Researcher: The target is a VOC domain-containing protein: MDVEFQPGRNIAMKIPPHEHQNTVRFYRDVLRFTEMPATGGDDTPRFEFGDKVLWLDKVPGLSQAEIWLEVITNDIGEAAEYLKEQDCHRRDEIEPLPEGLKAFWISSPSNIIHLVASSDDT

The starting binder is a 65-residue minibinder: SLAIYQRAIRSRDLAEVRAEAKKPGNKEEFREFLIQLLEELKDEKDVFIKIKKYRYKTVLRAVEN

Folding the sequences together gives this model.
């Protein structure tokens, strides 16, 4: 089977609490990007970022901002086997995933977190 | 208070969440907030939202126990 990868739509910026407000103001007021409506009681800001959604997550205990990316695959099981063969590091400890979600976390060679998710779940 | 609930849904320290829930009057308000939040998200299909829902369910279990 030919496993395939495509970029997902989500980008999460993980932001220390003391930098979060200024970062939100940067995208909202300085760059004037389009802000998406809040999702119920979760007020995490989201911005349109081309064909992507940029999430500005406030993360307690974080000392420096990070970017988490999303990759979509046509076959989650084959993707896991392929990436293991390529010595890619699993990072499932970083954020617990629901049992039924066809997804897993990895680190790229430069230590950037990526969610790998099935196109069936997106 | 809303600020307390917003912190709780982001917390990975479940002991802190349980301690806050044990304060007088807090447990039922936490529970109601989380149930409403989960109801508002019930039909969302985005994978990032599914991951957030899973965290909210974990917090709800901590509040209830």
């Amino acid at each position: 089977m030919d496993v395939e990868f495509q970029p997902g739509r989500n980008i999460a910026m993980k932001i220390p609490p003391h930098e979060h407000q200024n970062t939100v103001r940067f995208y909202r007021d300085v760059l004037r990007f389009t802000e998406m409506p809040a999702t119920g009681g979760d007020d995490t800001p989201r911005f349109e970022f081309g064909d992507k959604v940029l999430w500005l997550d406030k993360v307690p205990g974080l000392s420096q901002a990070e970017i988490w990316l999303e990759v979509i695959t046509n076959d989650i099981g084959e993707a896991a086997e392929y990436l293991k063969e390529q010595d890619c590091h699993r990072r499932d400890e970083i954020e617990p995933l629901p049992e039924g979600l066809k997804a897993f976390w990895i680190s790229s060679p430069s230590n950037i977190i990526h969610l790998v998710a099935s196109s069936d779940d997106t | 208070s809303l600020a307390i609930y917003q912190r709780a849904i982001r917390s990975r320290d479940l002991a802190e969440v349980r301690a806050e829930a044990k304060k007088p009057g807090n447990k039922e308000e936490f529970r109601e907030f989380l149930i409403q939040l989960l109801e508002e998200l019930k039909d969302e299909k985005d994978v990032f939202i599914k991951i957030k829902k899973y965290r909210y369910k974990t917090v709800l279990r901590a509040v209830e126990n």

How does it sit?

Modeller: Mostly through its fourth helix. Binder Val47, Phe48, Ile49 and Ile51 cover a hydrophobic patch that includes target Trp55, Leu101 and Leu115, while binder Lys52 and Arg55 pair with acidic side chains. The third helix meets the target loop from Thr39 to Gly41. All structures and outcomes here are computed predictions, not laboratory measurements.

Researcher: The first step changes leucine 41 to asparagine and lysine 52 to histidine. The leucine touches target Thr39; the lysine lies against target Trp55 and forms salt bridges with Asp42 and Asp57. Is complex formation favoured or disfavoured?

Modeller: Strongly disfavoured in the prediction, with no reliable placement for the binder. Histidine is shorter and mostly uncharged, so lost salt bridges are one plausible cause.

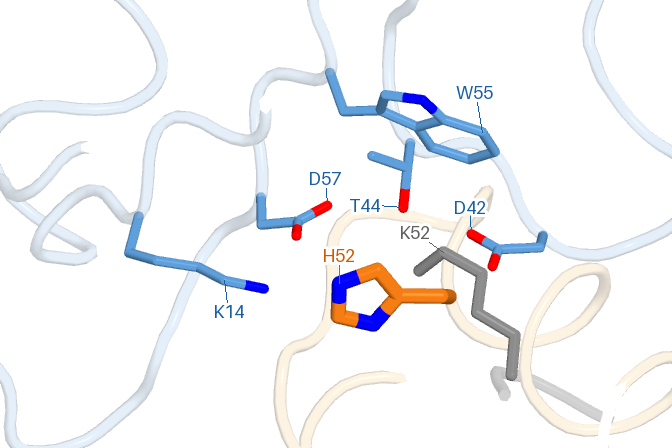
Lysine 52 to histidine, overlaid on the earlier pose near target Asp42, Trp55 and Asp57, with the old side chain gray, the new orange and target residues blue. The close-ups each come from a single predicted structure, whose polar contacts are dashed; the description keeps to bonds found in a majority of the models.

Researcher: Next come glutamine 6 to lysine, aspartate 46 to tryptophan, valine 47 to isoleucine and tyrosine 56 to histidine. The valine touches target Leu101 and Leu115; the others hydrogen-bond to target Gly41, Asn10 and Asp42, respectively. Improvement or regression?

Modeller: A large predicted regression, again without a trustworthy pose. Three hydrogen bonds are at risk together, so the cause is unclear.

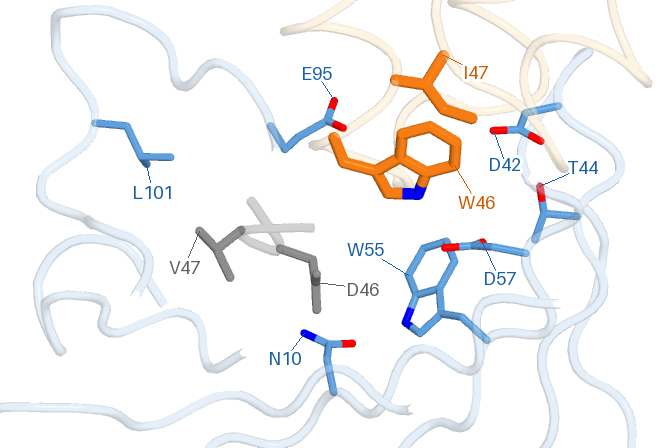
Valine 47 to isoleucine and aspartate 46 to tryptophan, overlaid on the earlier pose near target Asn10 and Leu101.

Researcher: Take isoleucine 49 to phenylalanine and tyrosine 54 to phenylalanine. The isoleucine touches target Trp55, the tyrosine target Pro96, Leu97 and Pro98. True or false: the binder no longer binds as well?

Modeller: False; predicted binding improves, and this becomes the working design. Binder Phe54 keeps the same neighbours, while Phe49 adds target Thr39 and Arg46 to Trp55. Its broad ring probably covers more surface, though the two substitutions are not separated.

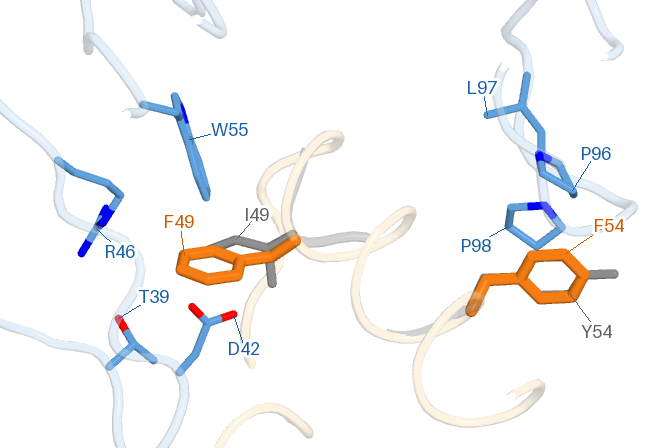
Isoleucine 49 and tyrosine 54 to phenylalanine, with target Thr39, Arg46, Trp55 and Pro96 to Pro98.

Researcher: Consider leucine 41 to methionine, lysine 52 to methionine, phenylalanine 54 to histidine and tyrosine 56 to tryptophan. The originals meet, in order, target Thr39; Asp42, Thr44 and Trp55; Pro96 to Pro98; and Asp42. Would I be ordering a better or worse binder?

Modeller: Worse, as modelled. Binder His54 and Trp56 preserve their contacts, but Met41 moves to target Asp42, and Met52 retains only target Trp55. Methionine offers lysine's length without its charge, which may explain the drop.

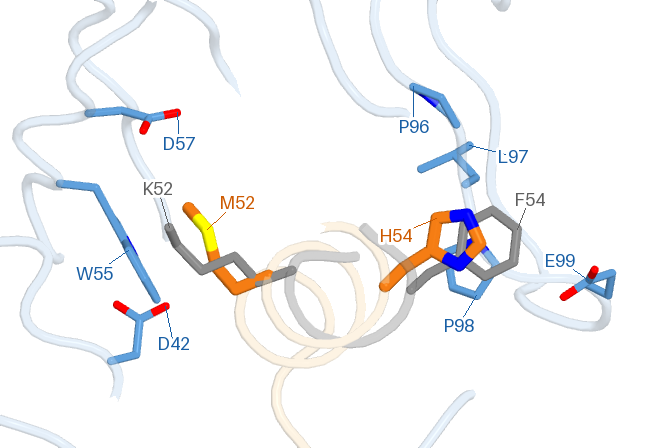
Lysine 52 to methionine and phenylalanine 54 to histidine, with target Asp42, Trp55 and Pro96 to Pro98.

Researcher: Now arginine 10 to asparagine, arginine 12 to methionine and aspartate 46 to asparagine. The first pairs with target Asp43 and touches Lys58 and Pro60, the second pairs with target Glu95, and the third hydrogen-bonds to target Asn10. Is association favoured?

Modeller: Favoured, by prediction, so all three enter the working design. Binder Asn10 and Ser11 rest on target Pro60, Met12 grazes target Pro96, and Asn46 keeps the hydrogen bond. Two salt bridges disappear and appear dispensable; the contacts do not clearly explain the gain.

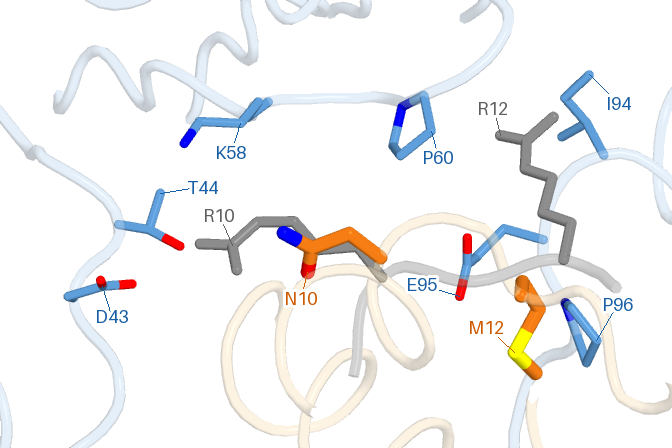
Arginine 10 to asparagine and arginine 12 to methionine, with target Asp43, Pro60, Glu95 and Pro96.

Researcher: What about glutamate 40 to aspartate and lysine 52 to arginine? The glutamate meets target Gly40 and the Gly41 backbone; the lysine meets target Asp42, Thr44 and Trp55. Improvement or regression?

Modeller: Neither; predicted binding is on par, and the working design stays. Binder Asp40 keeps both contacts. Arg52 bridges target Asp42 and Asp57 while still meeting Thr44 and Trp55, suggesting that either long, positive side chain fits.

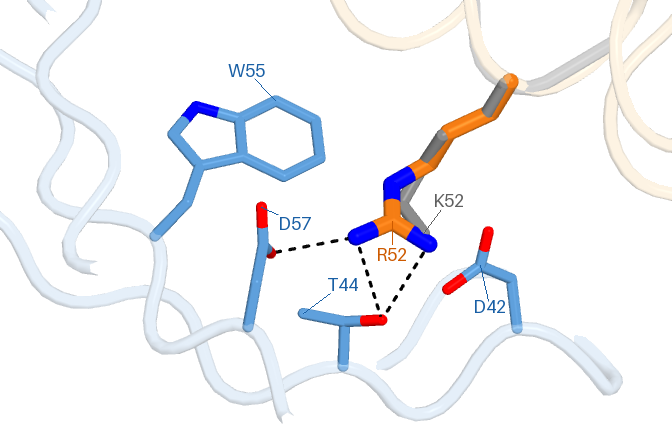
Lysine 52 to arginine, with target Asp42, Thr44, Trp55 and Asp57.

Researcher: This step has arginine 7 to phenylalanine, alanine 8 to leucine, glutamate 32 to serine and phenylalanine 54 to histidine. The arginine brushes target Pro60, the next two lack stable contacts, and the phenylalanine covers target Pro96 to Pro98. True or false: binding weakens?

Modeller: False; it is predicted to strengthen, and all four are carried forward. Binder Phe7 settles on target Pro60, His54 keeps its neighbours, and Leu8 and Ser32 make no lasting contact. Aromatic rings stack well on proline, so Phe7 is a plausible but unproven contributor.

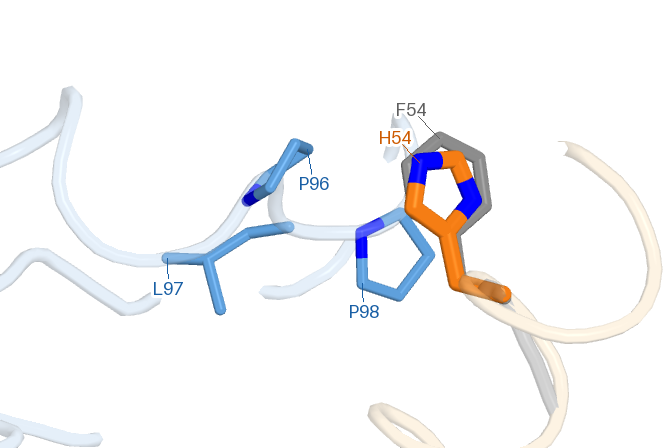
Phenylalanine 54 to histidine, with target Pro96, Leu97 and Pro98.

Researcher: Then glutamate 40 to asparagine, phenylalanine 49 to glutamate and isoleucine 51 to valine. These currently meet target Gly40 and Gly41; Thr39, Arg46 and Trp55; and Glu95, Leu97, Trp105 and Leu115. Is this a better or worse variant to order?

Modeller: Much worse, the prediction says. Binder Asn40 shifts to target Thr39. Glu49 gains a salt bridge with target Arg46 but loses Thr39, and the smaller Val51 misses target Trp105 and Leu115. The new charge pair apparently cannot replace hydrophobic coverage.

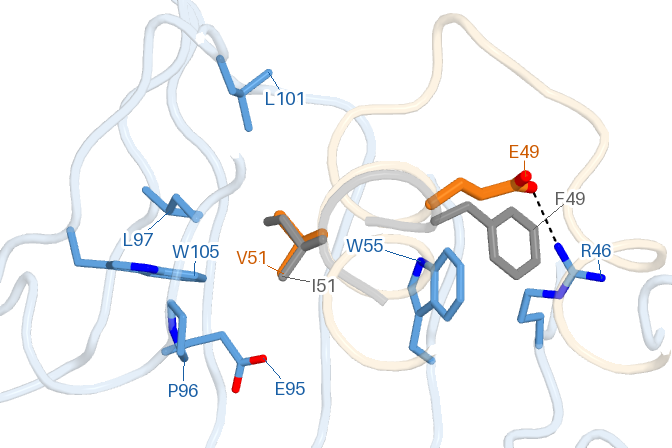
Isoleucine 51 to valine and phenylalanine 49 to glutamate, with target Arg46, Trp55, Leu97 and Trp105.

Researcher: Suppose we change leucine 37 to isoleucine, glutamate 40 to histidine, leucine 41 to methionine and arginine 55 to leucine. The first three line the target loop from Thr39 to Asp42; the arginine pairs with target Glu95. Favoured or disfavoured?

Modeller: Disfavoured, as computed. Binder Ile37 loses target Asp42, His40 loses the backbone hydrogen bond, and Met41 trades target Thr39 for Asp42. Leu55 touches target Glu95 and Pro96 but cannot form a salt bridge. Several small losses may add up.

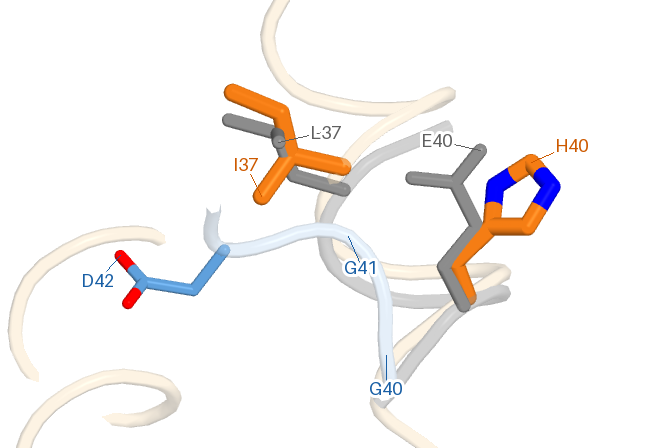
Glutamate 40 to histidine and leucine 37 to isoleucine, with target Gly40, Gly41 and Asp42.

Researcher: Next are glutamine 6 to arginine, serine 11 to methionine and leucine 41 to phenylalanine. The glutamine grazes target Gly41, the serine touches target Pro60, and the leucine target Thr39. Improvement or regression?

Modeller: A predicted regression. Binder Arg6 gains a salt bridge with target Asp43 and Met11 stays on target Pro60, but Phe41 leaves target Thr39 for Gly41 and Asp42. Methionine at 41 also leaves Thr39, hinting that leucine's shape suits this loop.

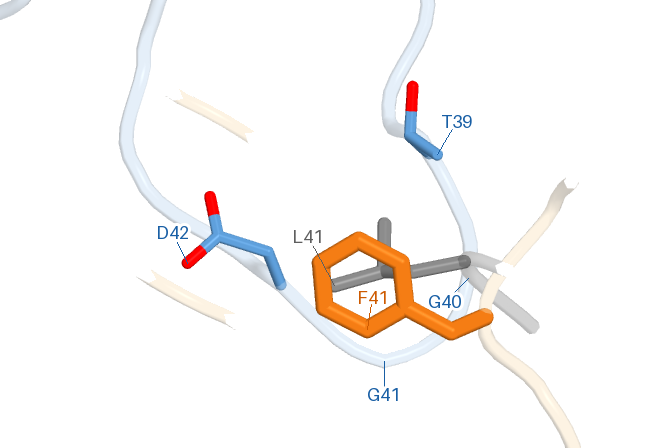
Leucine 41 to phenylalanine, with the target loop from Thr39 to Asp42.

Researcher: Take glutamine 6 to asparagine, valine 47 to threonine, phenylalanine 49 to leucine and lysine 52 to asparagine. The glutamine skims target Gly41; the others cover target Leu101 and Leu115; Thr39, Arg46 and Trp55; and Asp42, Thr44 and Trp55. True or false: it binds less well?

Modeller: True; predicted binding falls sharply. The pose shifts, and the first helix leaves target Pro60. Binder Asn6 has no stable partner, Thr47 hydrogen-bonds to target Asn10 and Glu70, Leu49 loses target Arg46, and Asn52 only hydrogen-bonds to target Asp42. These polar contacts seem poor replacements for packing and charge.

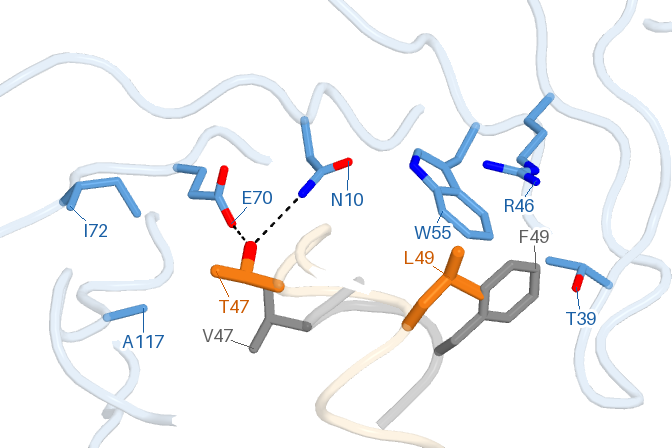
Phenylalanine 49 to leucine and valine 47 to threonine, with target Asn10, Arg46, Trp55 and Glu70.

Researcher: What of glutamate 44 to leucine and lysine 52 to leucine? The glutamate touches target Thr39; the lysine meets target Asp42, Thr44 and Trp55. Better or worse, if I order it?

Modeller: Expect far worse; no dependable pose emerges. Leucine at 52 puts a nonpolar group beside the target's aspartates, a likely problem, although the other substitution may contribute.

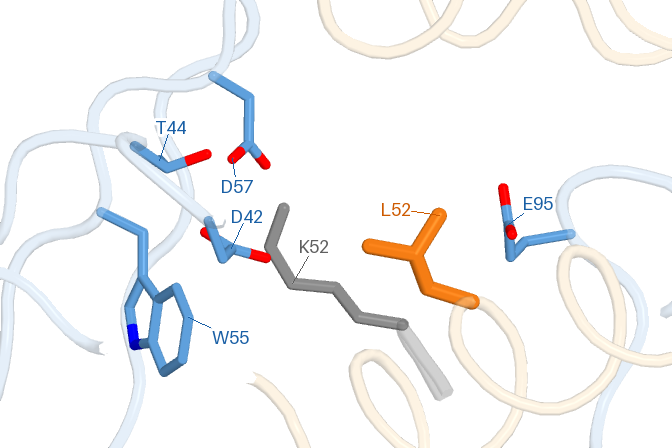
Lysine 52 to leucine, overlaid on the earlier pose near target Asp42, Thr44, Trp55 and Asp57.

Researcher: Now phenylalanine 7 to tyrosine, asparagine 46 to glutamate and phenylalanine 49 to asparagine. These meet target Pro60; Asn10; and Thr39, Arg46 and Trp55. Is the complex favoured or disfavoured?

Modeller: Heavily disfavoured in the model. Binder Tyr7 stays on target Pro60, but Glu46 loses the hydrogen bond and Asn49 only skims target Trp55. Binder Leu41 and Glu44 also leave target Thr39, so the ring at 49 may support neighbouring contacts.

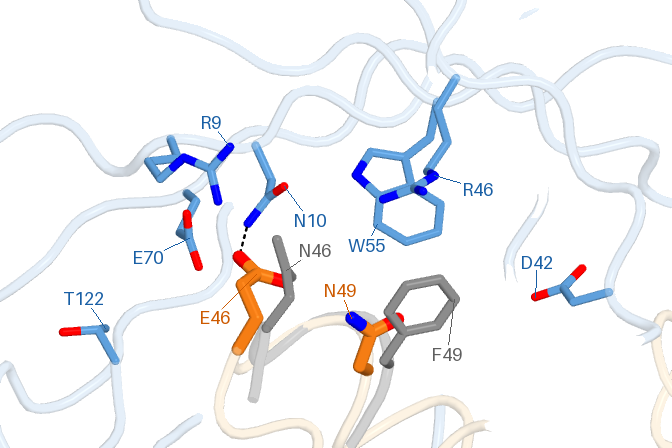
Phenylalanine 49 to asparagine and asparagine 46 to glutamate, with target Asn10, Arg46 and Trp55.

Researcher: Consider phenylalanine 48 to glutamate and lysine 52 to leucine. The phenylalanine sits against target Asn10, Ala12, Trp55 and Leu115; the lysine meets target Asp42, Thr44 and Trp55. Improvement or regression?

Modeller: A severe predicted regression, with no convincing placement. Burying a charge in the hydrophobic patch should be costly, but Leu52 also appears in the earlier unplaced variant, so Glu48 cannot be singled out.

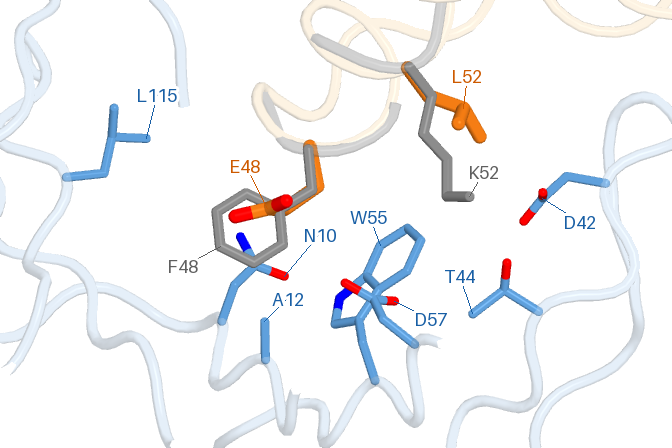
Phenylalanine 48 to glutamate and lysine 52 to leucine, overlaid on the earlier pose near target Asp42, Trp55 and Leu115.

Researcher: This step combines valine 47 to isoleucine, phenylalanine 49 to glutamate, lysine 50 to arginine and arginine 55 to asparagine. The valine touches target Leu101 and Leu115, and the phenylalanine Thr39, Arg46 and Trp55. The lysine grazes target Pro98 and Leu101; the arginine pairs with target Glu95. True or false: binding suffers?

Modeller: True, and greatly, by prediction. Binder Ile47 and Ile51 both lose target Leu115, and Glu49 keeps only target Trp55. Arg50 stays peripheral, while Asn55 has just a hydrogen bond to target Glu95. Poorer hydrophobic packing is a likely cause.

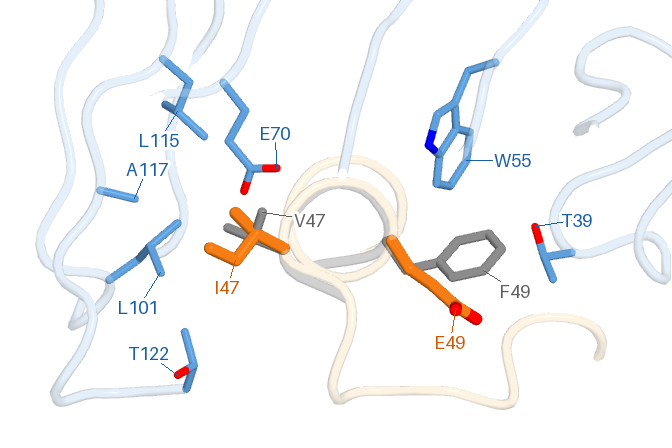
Valine 47 to isoleucine and phenylalanine 49 to glutamate, with target Thr39, Trp55, Leu101 and Leu115.

Researcher: And phenylalanine 48 to tyrosine with phenylalanine 49 to leucine? Both rings touch target Trp55; the first also meets Asn10, Ala12 and Leu115, the second Thr39 and Arg46. Would that order bind better or worse?

Modeller: Far worse, as predicted. Binder Tyr48 loses target Leu115, and Leu49 trades target Arg46 for Asp42. An added hydroxyl may fit badly, or leucine may cover too little; the pair leaves that unresolved.

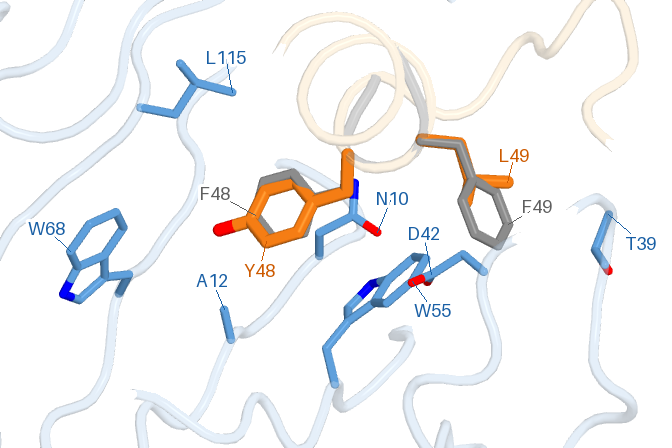
Phenylalanine 48 to tyrosine and phenylalanine 49 to leucine, with target Asn10, Asp42, Trp55 and Leu115.

Researcher: Which design is best overall?

Modeller: The working design from step seven, which includes steps three and five. It has a confidently modelled interface and is predicted to bind far better than the start: SLAIYQFLINSMDLAEVRAEAKKPGNKEEFRSFLIQLLEELKDEKNVFFKIKKHRYKTVLRAVEN

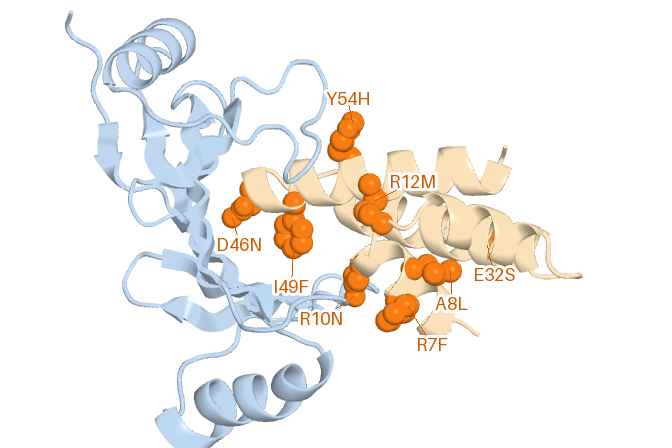
The final complex, with the target pale blue, the binder pale orange and side chains that differ from the start as orange spheres.

Researcher: What does this target want from a binder?

Modeller: The predictions favour a hydrophobic fourth helix, with binder Val47, Phe48, Phe49 and Ile51 covering target Trp55, Leu115 and their neighbours. Beside these, they favour lysine or arginine at binder position 52, facing target Asp42, and Arg55 facing target Glu95.

Around the edge, the best design puts rings at binder positions 7 and 54 against target prolines, Leu41 against target Thr39, and hydrogen-bonding side chains at 40, 46 and 56.

Since substitutions come in groups, individual preferences remain inferences. The predictions argue against neutralizing position 52, shrinking 49 or 51, making the hydrophobic positions polar, or giving up packing for extra salt bridges.